Designing an antibody Fv against a Coprothermobacter RNA-binding protein

Our target is an RNA-binding protein from Coprothermobacter, or possibly one domain of it: MCRSNTDSITRNISVGDVVKSVSGRTKGRFFVVVAENDRYVFLSDGENWPIGKSKKKNRKHVEGVGLKVERISDEEIRRFLRDLSRGGND

Here is the starting antibody Fv: VH: QVQLKESGPGLVAPSQSLSITCTVSGFSDKNSIDNWIRQPPGKGLEWLGMILYGGRAFYNSALKSRLSITKDNSKSQVFLKMNSLQTDDTARYYCAREVSLPGGPLGMQYWGQGTLVTVSA VL: DIQMTQTTSSLSASLGDRVTISCRASHDVENALNWYQQKPDGTLKLLIYYASSLQSGVPSRFSGSGSGTDYSLTISNLEQEDVATYFCQQNIWSASTFGGGTKLEIK

Predicted complex (target, then binder):
């Protein structure tokens, strides 16, 4: 007997994952998951939302983008997300 | 049924450290978020911090340098430590739990009765 | 940090009245706003979560409204058991803040 598809989708996001917000004022912005449970993800971008002042969102309001940050620090998160938003070059 | 009970020292001298234990009866899982709140006599509520099931803690920024929140899931206990107490740290200290089930309510649904800590010279 | 202001610190009303308690945030809290009741004996209880959702077991005469930075708790048909202090709390970020509280008395 199958479980809900919604539960499966939200269950796959874990600490270190890069996600995109899909709701609210931060829609379209990228974050790194620094903490989570079955309801919430705690999100950092290393600058406006540092690890110590993470944004809390419902898990249903983010999508994984298939990328993961290995080191969870404000500096590394900031660097990673800035490189991502530039899209790479040359 | 979740029940919380704080256990603390009662009376503490200035400059000493405060240690309070919150013992939680009932089931706990990864959706439990435990909070510490204090209330000076005749005053309002001040949020001190919280800890997620996995041990990640977040703190009131004004007090962060003096606070440590930890937990032992095997004993269903949450711990508050506050250093360098002064008389204005006199308050009733509460623990409170949010259980954030998918589709369920939010906020701190379960509260302890609080424990009074008096900081007196 | 987000500051939460309840400008009315105390309020007197009569049985059967409708009362409204206000709460203002220094920043948009996106409905991440809860209301708590503290009885005179110190007992705390969640009333409203996410600005307007009624907690199980709370009488329907309690309601929450608002958005952005401005929120309200309304008690219709005031009863003696509603004598208490009411606190708002924001939890949009990982750190929370309570308002200063509004003490409600029956005259």
């Amino acid at each position: 007997m199958c479980r809900s598809n919604t539960d499966s989708i939200t269950r796959n996001i874990s600490v270190g994952d890069v996600v995109k917000s899909v709701s609210g004022r931060t829609k379209g912005r990228f974050f790194v998951v620094v903490a989570e449970n079955d309801r919430y993800v705690f999100l950092s971008d290393g600058e406006n939302w540092p690890i110590g002042k993470s944004k809390k969102k419902n898990r249903k309001h983010v999508e994984g983008v298939g990328l993961k940050v290995e080191r969870i620090s404000d500096e590394e998160i900031r660097r990673f997300l800035r490189d991502l938003s530039r899209g790479g070059n040359d | 049924q979740v029940q919380l009970k704080e256990s603390g020292p009662g009376l503490v001298a200035p400059s000493q450290s405060l240690s309070i234990t919150c013992t939680v009866s009932g089931f706990s899982d990864k959706n439990s978020i435990d909070n510490w709140i204090r209330q000076p006599p005749g005053k309002g509520l001040e949020w001190l911090g919280m800890i997620l099931y996995g041990g990640r803690a977040f703190y009131n920024s004004a007090l962060k340098s003096r606070l440590s929140i930890t937990k032992d899931n095997s004993k269903s206990q949450v711990f508050l430590k506050m250093n360098s107490l002064q008389t204005d740290d006199t308050a009733r200290y509460y623990c409170a739990r949010e259980v954030s089930l998918p589709g369920g309510p939010l906020g701190m649904q379960y509260w302890g009765q609080g424990t009074l800590v008096t900081v007196s010279a | 940090d987000i500051q939460m202001t309840q400008t009315t610190s105390s309020l007197s009303a009569s049985l059967g009245d409708r009362v409204t308690i206000s709460c203002r945030a220094s920043h948009d809290v996106e409905n991440a706003l809860n209301w708590y009741q503290q009885k005179p004996d110190g007992t705390l209880k969640l009333l409203i979560y996410y600005a307007s959702s009624l907690q199980s077991g709370v009488p329907s005469r309690f309601s929450g409204s608002g958005s952005g930075t401005d929120y309200s708790l309304t008690i219709s048909n005031l009863e003696q058991e509603d004598v208490a202090t009411y606190f708002c709390q924001q939890n949009i970020w990982s750190a929370s803040t309570f308002g200063g509280g509004t003490k409600l008395e029956i005259k």

The site spans strands and loops. It offers the aromatic rings of Y40 and F42, an acidic D38 beside R39, and further positive charge at R25, K53, K55 and K56. Antibody residues always carry VH or VL and are numbered sequentially along each chain; unprefixed residues belong to the target.

Every structure and binding effect here is a model's prediction, not an experimental result. Each mutant is compared with the best design so far, which we call the parent.

1. We begin with VL I92E in CDR-L3, where isoleucine only grazes K55 and K56. The modelled interaction gets stronger, and this mutant becomes the parent. The glutamate forms a salt bridge with K55, and its backbone hydrogen-bonds to that of K56. An acid probably suits these lysines better than a hydrocarbon, although some backbone hydrogen bonds elsewhere are lost.

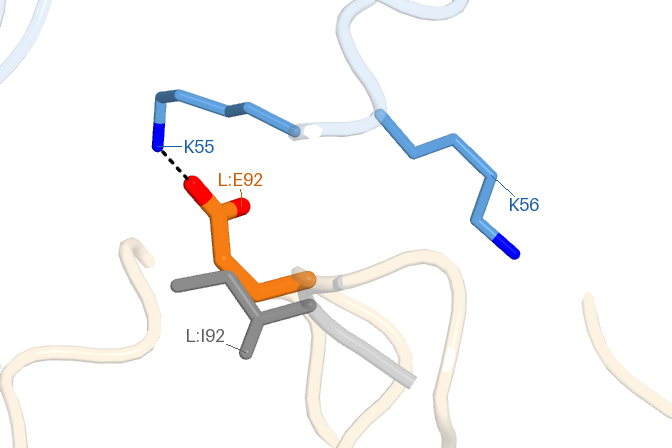
VL I92E beside K55 and K56, with the old side chain gray, the new one orange and target residues blue. Only one of the repeated predictions is pictured each time, with dashes for its possible hydrogen bonds; the description keeps to bonds found in a majority of the models.

2. Next is VH G103D, at a CDR-H3 glycine with no consistent target contact. Again the modelled interaction strengthens, so we keep the replacement. The aspartate makes a salt bridge with K60, suggesting that an idle position now takes advantage of a nearby charge.

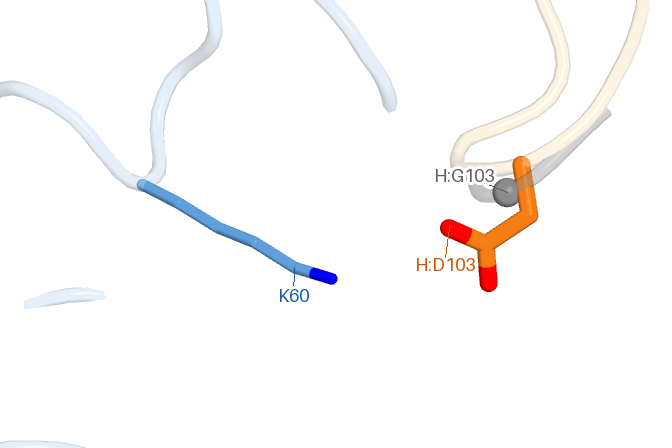
VH G103D with target K60.

3. VH N31G changes a CDR-H1 asparagine that rests against D38 and hydrogen-bonds to its side chain and backbone. The modelled interaction becomes much weaker, and the parent stays. Glycine makes a backbone hydrogen bond to N37, but the hold on D38 goes, including the VH K30 salt bridge and VH P102 packing. The asparagine appears to organize this patch.

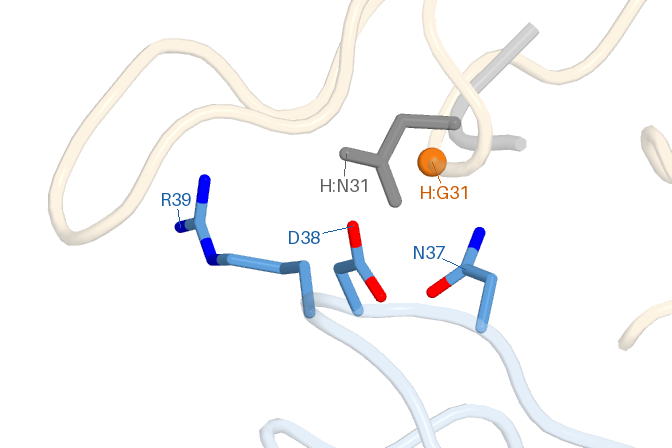
VH N31G with target N37, D38 and R39.

4. Now consider VH L101V + VL E30P. The CDR-H3 leucine brushes R39, while the CDR-L1 glutamate pairs with the charges of R25 and K55 and hydrogen-bonds to the R25 backbone. This mutant has a far weaker modelled interaction and is dropped. The valine backbone bonds to R39, proline lies against G24, and VL D28 loses its packing with R25. Lost charge pairing or a constrained loop could be responsible, but we cannot separate the replacements.

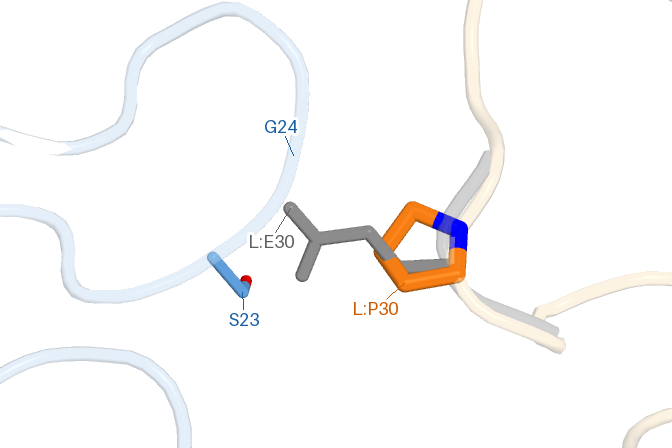
VL E30P near S23 and G24, with the old binder laid onto the new pose.

5. VH E98H replaces a CDR-H3 glutamate that leans on Y40 and hydrogen-bonds to it. The modelled interaction weakens sharply, so glutamate stays. No reliable pose emerges, and we can only suspect that histidine's shape and lack of negative charge fit poorly here.

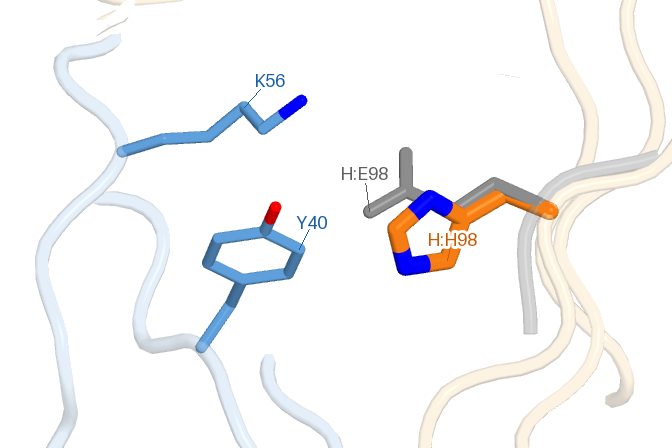
VH E98H near Y40 and K56, with the mutant laid onto the parent's pose.

6. In VL S94Q, the original CDR-L3 serine touches F42 and hydrogen-bonds with S54, including backbone to backbone. The result is a much weaker modelled interaction, and we retain the parent. Glutamine still meets F42 but loses the bonds to S54. Its longer side chain may keep the backbones apart.

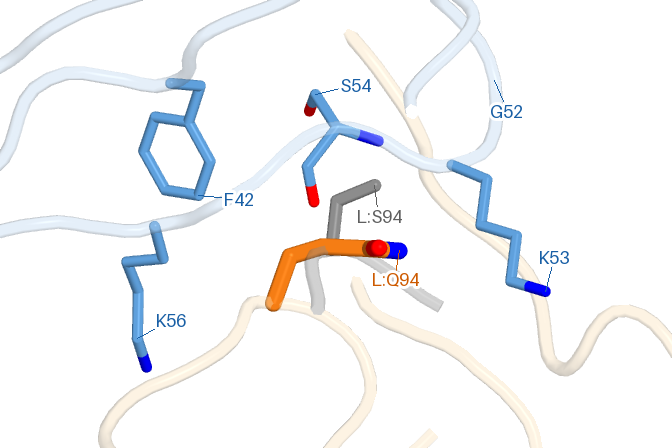
VL S94Q with target F42, G52, K53, S54 and K56.

7. VH N31L + VL S94G changes both the asparagine that holds D38 and the serine that meets F42 and S54. The modelled interaction gets far weaker, and neither replacement is kept. The complex cannot be placed with confidence. Losing asparagine's hydrogen bonds is a plausible cost, given mutant 3, but glycine's share is unknown.

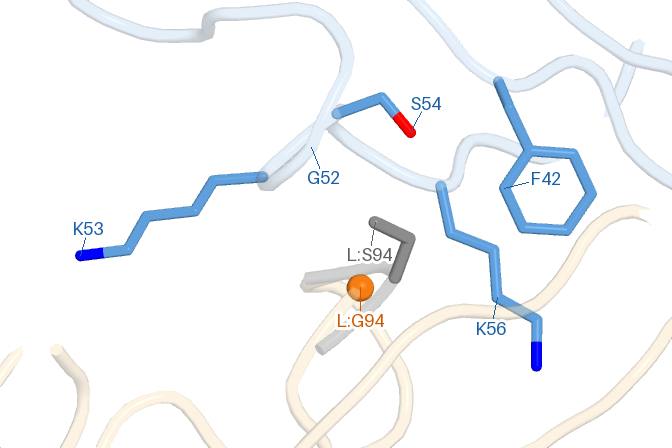
VL S94G with target F42, S54 and their neighbours.

8. Take VH F58Y + VL E30D. The CDR-H2 phenylalanine sits against A35 and F42, and the glutamate pairs with R25 and K55. Here the modelled interaction is weaker, so the parent stands. Tyrosine contacts F42 and G52 and hydrogen-bonds to S54, while the shorter aspartate finds no lasting partner. The cost might lie in the lost A35 contact, the lost salt bridges, or both.

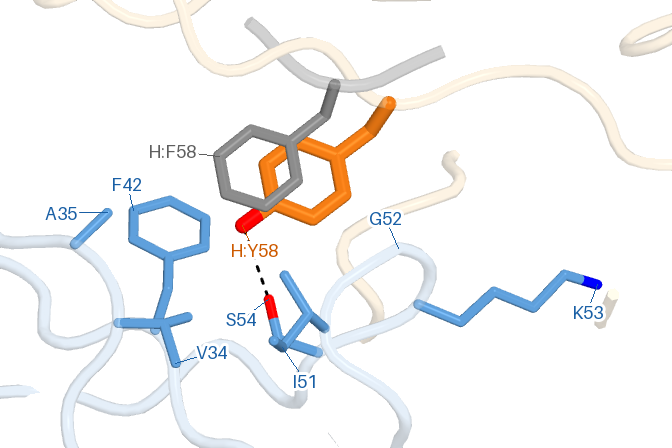
VH F58Y among target residues including A35, F42, G52 and S54.

9. VH N31K + VL E30D again alters the asparagine on D38 and the glutamate on R25 and K55. The modelled interaction weakens greatly, and the pair is set aside. Lysine forms a salt bridge with D38, but VH K30 loses its own and VH P102 loses its packing there; aspartate only skims G24, R25 and K57. The resemblance to mutant 3 suggests that opposite charge alone cannot substitute for asparagine, though either replacement may contribute.

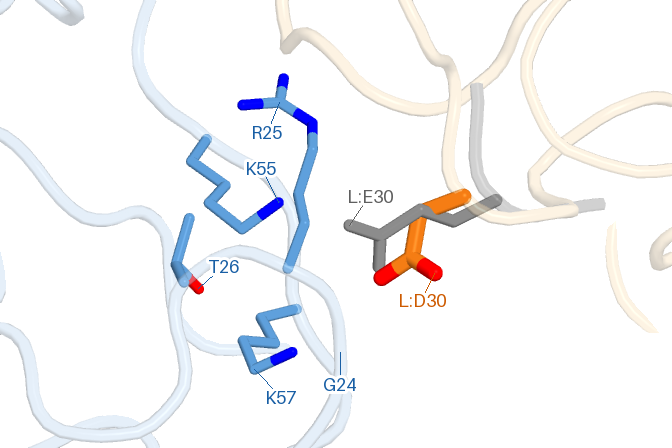
VL E30D with target G24, R25, T26, K55 and K57.

10. With VH I33H + VH F58N, we change a CDR-H1 isoleucine lying on Y40 and the phenylalanine on A35 and F42. A much weaker modelled interaction leaves the parent in place. There is no trustworthy pose to inspect, but polar side chains may cover these aromatic rings less well.

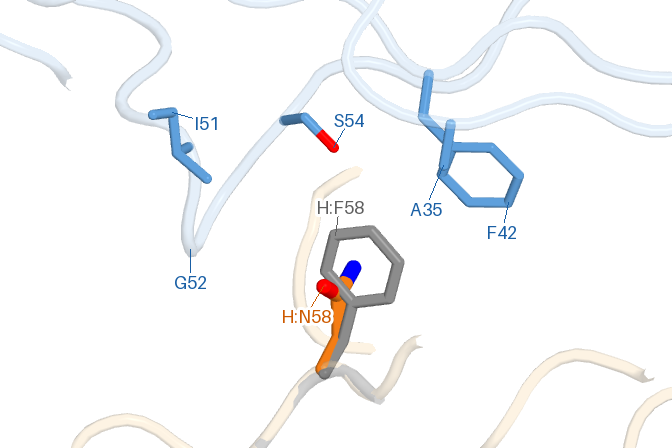
VH F58N near A35 and F42, with the mutant laid onto the parent's pose.

11. VH R56L replaces a CDR-H2 arginine that hydrogen-bonds to the V34 backbone. The modelled interaction is essentially unchanged, and we stay with arginine. Leucine settles against I51, while VH M50 loses contact with F42 and VL E92 loses its backbone bond to K56. Gains and losses seem to cancel.

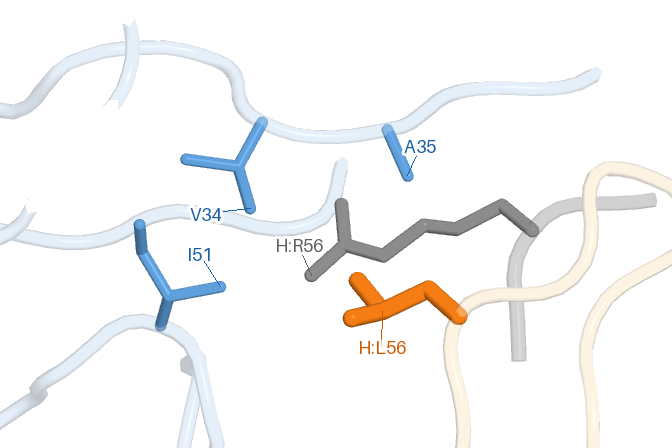
VH R56L with target V34, A35 and I51.

12. In VH L52E + VL S94N, both the CDR-H2 leucine and the serine originally touch F42, and the serine also bonds to S54. The modelled interaction comes out far weaker, and we discard the mutant. Its pose is uncertain. Placing a charge against F42 could be costly, as could disturbing the bonds to S54.

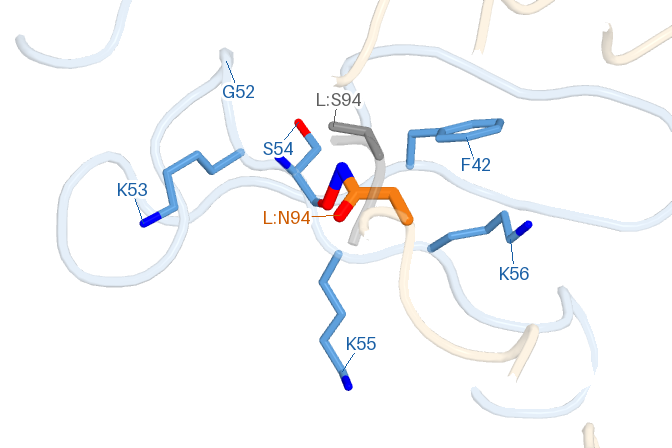
VL S94N with target F42 and G52 through K56.

13. VL E30D + VL W93S shortens the glutamate paired with R25 and K55 and removes a CDR-L3 tryptophan resting on W49 and K53. The modelled interaction gets stronger, and both replacements enter the parent. The new residues touch the target only lightly, but VL E92 now meets W49 and VL A95 meets K53. These contacts do not readily explain the gain. Removing bulk may let CDR-L3 settle, though neither replacement is tested alone.

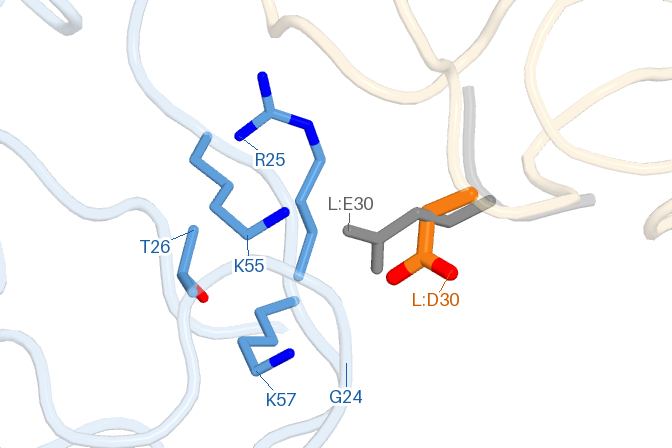
VL E30D with target R25, K55 and nearby residues.

14. We turn to VH G104D + VL A95S. In this parent, the CDR-H3 glycine's backbone hydrogen-bonds to R39, and the CDR-L3 alanine touches K53. The modelled interaction weakens, so neither is carried forward. Serine keeps the K53 contact, but aspartate merely grazes R39, Y40 and N58. VH N31 and VH P102 lose contacts with D38, as does VH L106 with R39, which may reflect a shift in CDR-H3.

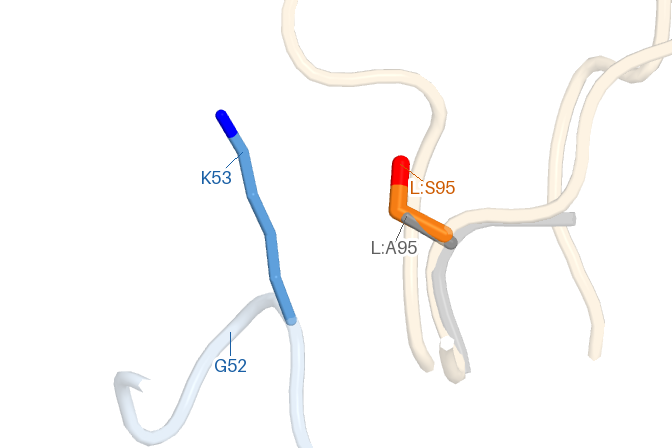
VL A95S with target G52 and K53.

15. VH L101E + VL S94V changes a leucine whose backbone now bonds to R39, along with the serine on F42 and S54. We get a stronger modelled interaction and a new parent. Glutamate hardly reaches R39, whereas valine nestles against F42, K53, S54 and K56 and preserves the backbone bond with S54. Unlike glutamine, compact valine may add packing without separating the backbones, but the credit belongs to the pair.

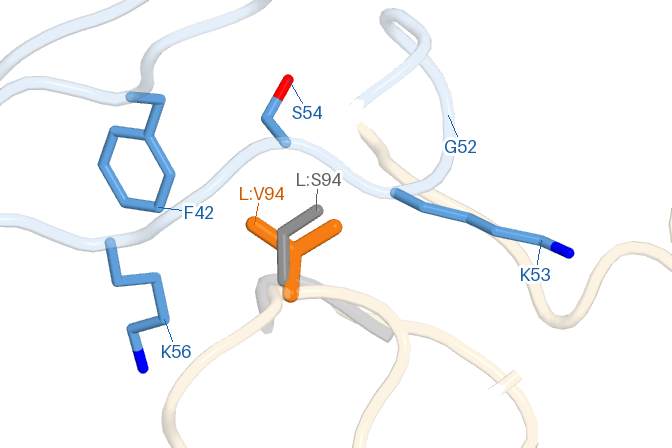
VL S94V with target F42, G52, K53, S54 and K56.

16. VH L106W enlarges a CDR-H3 leucine that lies against R39. The modelled interaction gets weaker, and leucine stays. Tryptophan contacts Y40 instead, while VH K30 and VH P102 lose contacts with D38 and VL N91 loses its hydrogen bond to K56. The large ring probably displaces its surroundings.

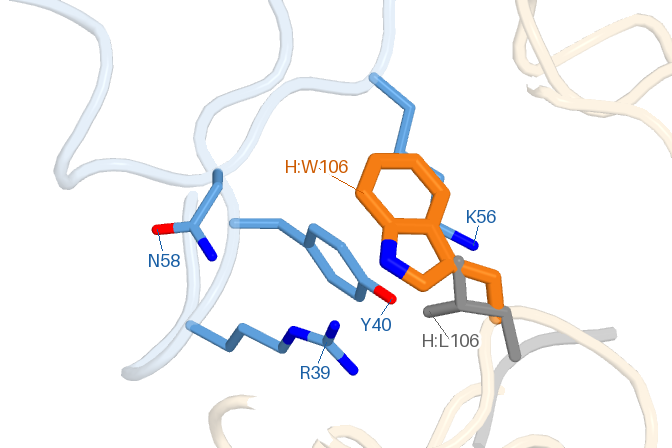
VH L106W with target R39, Y40, K56 and N58.

The best design is mutant 15, carrying VH L101E + VH G103D + VL E30D + VL I92E + VL W93S + VL S94V. Its modelled interaction is much stronger than the starting design's, and its interface is confidently predicted.

Its sequence is: VH: QVQLKESGPGLVAPSQSLSITCTVSGFSDKNSIDNWIRQPPGKGLEWLGMILYGGRAFYNSALKSRLSITKDNSKSQVFLKMNSLQTDDTARYYCAREVSEPDGPLGMQYWGQGTLVTVSA VL: DIQMTQTTSSLSASLGDRVTISCRASHDVDNALNWYQQKPDGTLKLLIYYASSLQSGVPSRFSGSGSGTDYSLTISNLEQEDVATYFCQQNESVASTFGGGTKLEIK

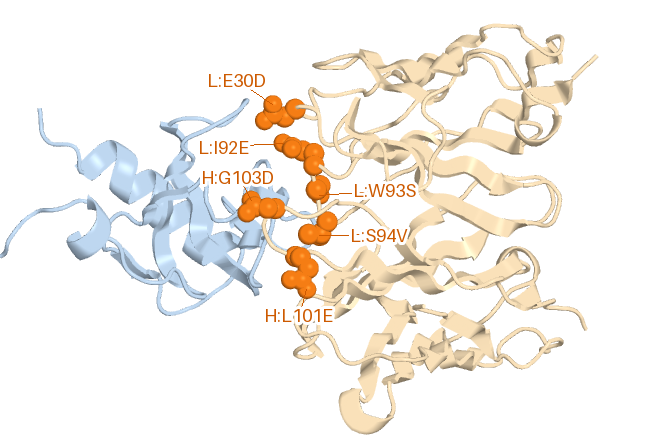
The whole final complex, with the target pale blue, the binder pale orange and side chains that differ from the start as orange spheres.

So what does this target want? The predictions favor acids within reach of its basic residues: VL E92 for K55 and R25, VH D103 for K60, and VH E98 for K56, with a hydrogen bond to Y40. At D38 they favor the hydrogen-bonding VH N31, supported by VH K30 and VH P102.

Around Y40, F42 and A35, the favored design keeps the hydrophobic VH I33, VH M50, VH L52 and VH F58. VL position 94 appears to suit a compact side chain that preserves the backbone bond to S54, with valine favored in combination with VH L101E. Likewise, VL D30 and VL S93 are supported only as a pair.

The predictions argue against replacing VH N31, and against histidine at VH 98, glutamine at VL 94 or tryptophan at VH 106. More tentatively, they discourage polar replacements in the hydrophobic patch. Throughout, weigh any new contact against those it displaces, especially around D38.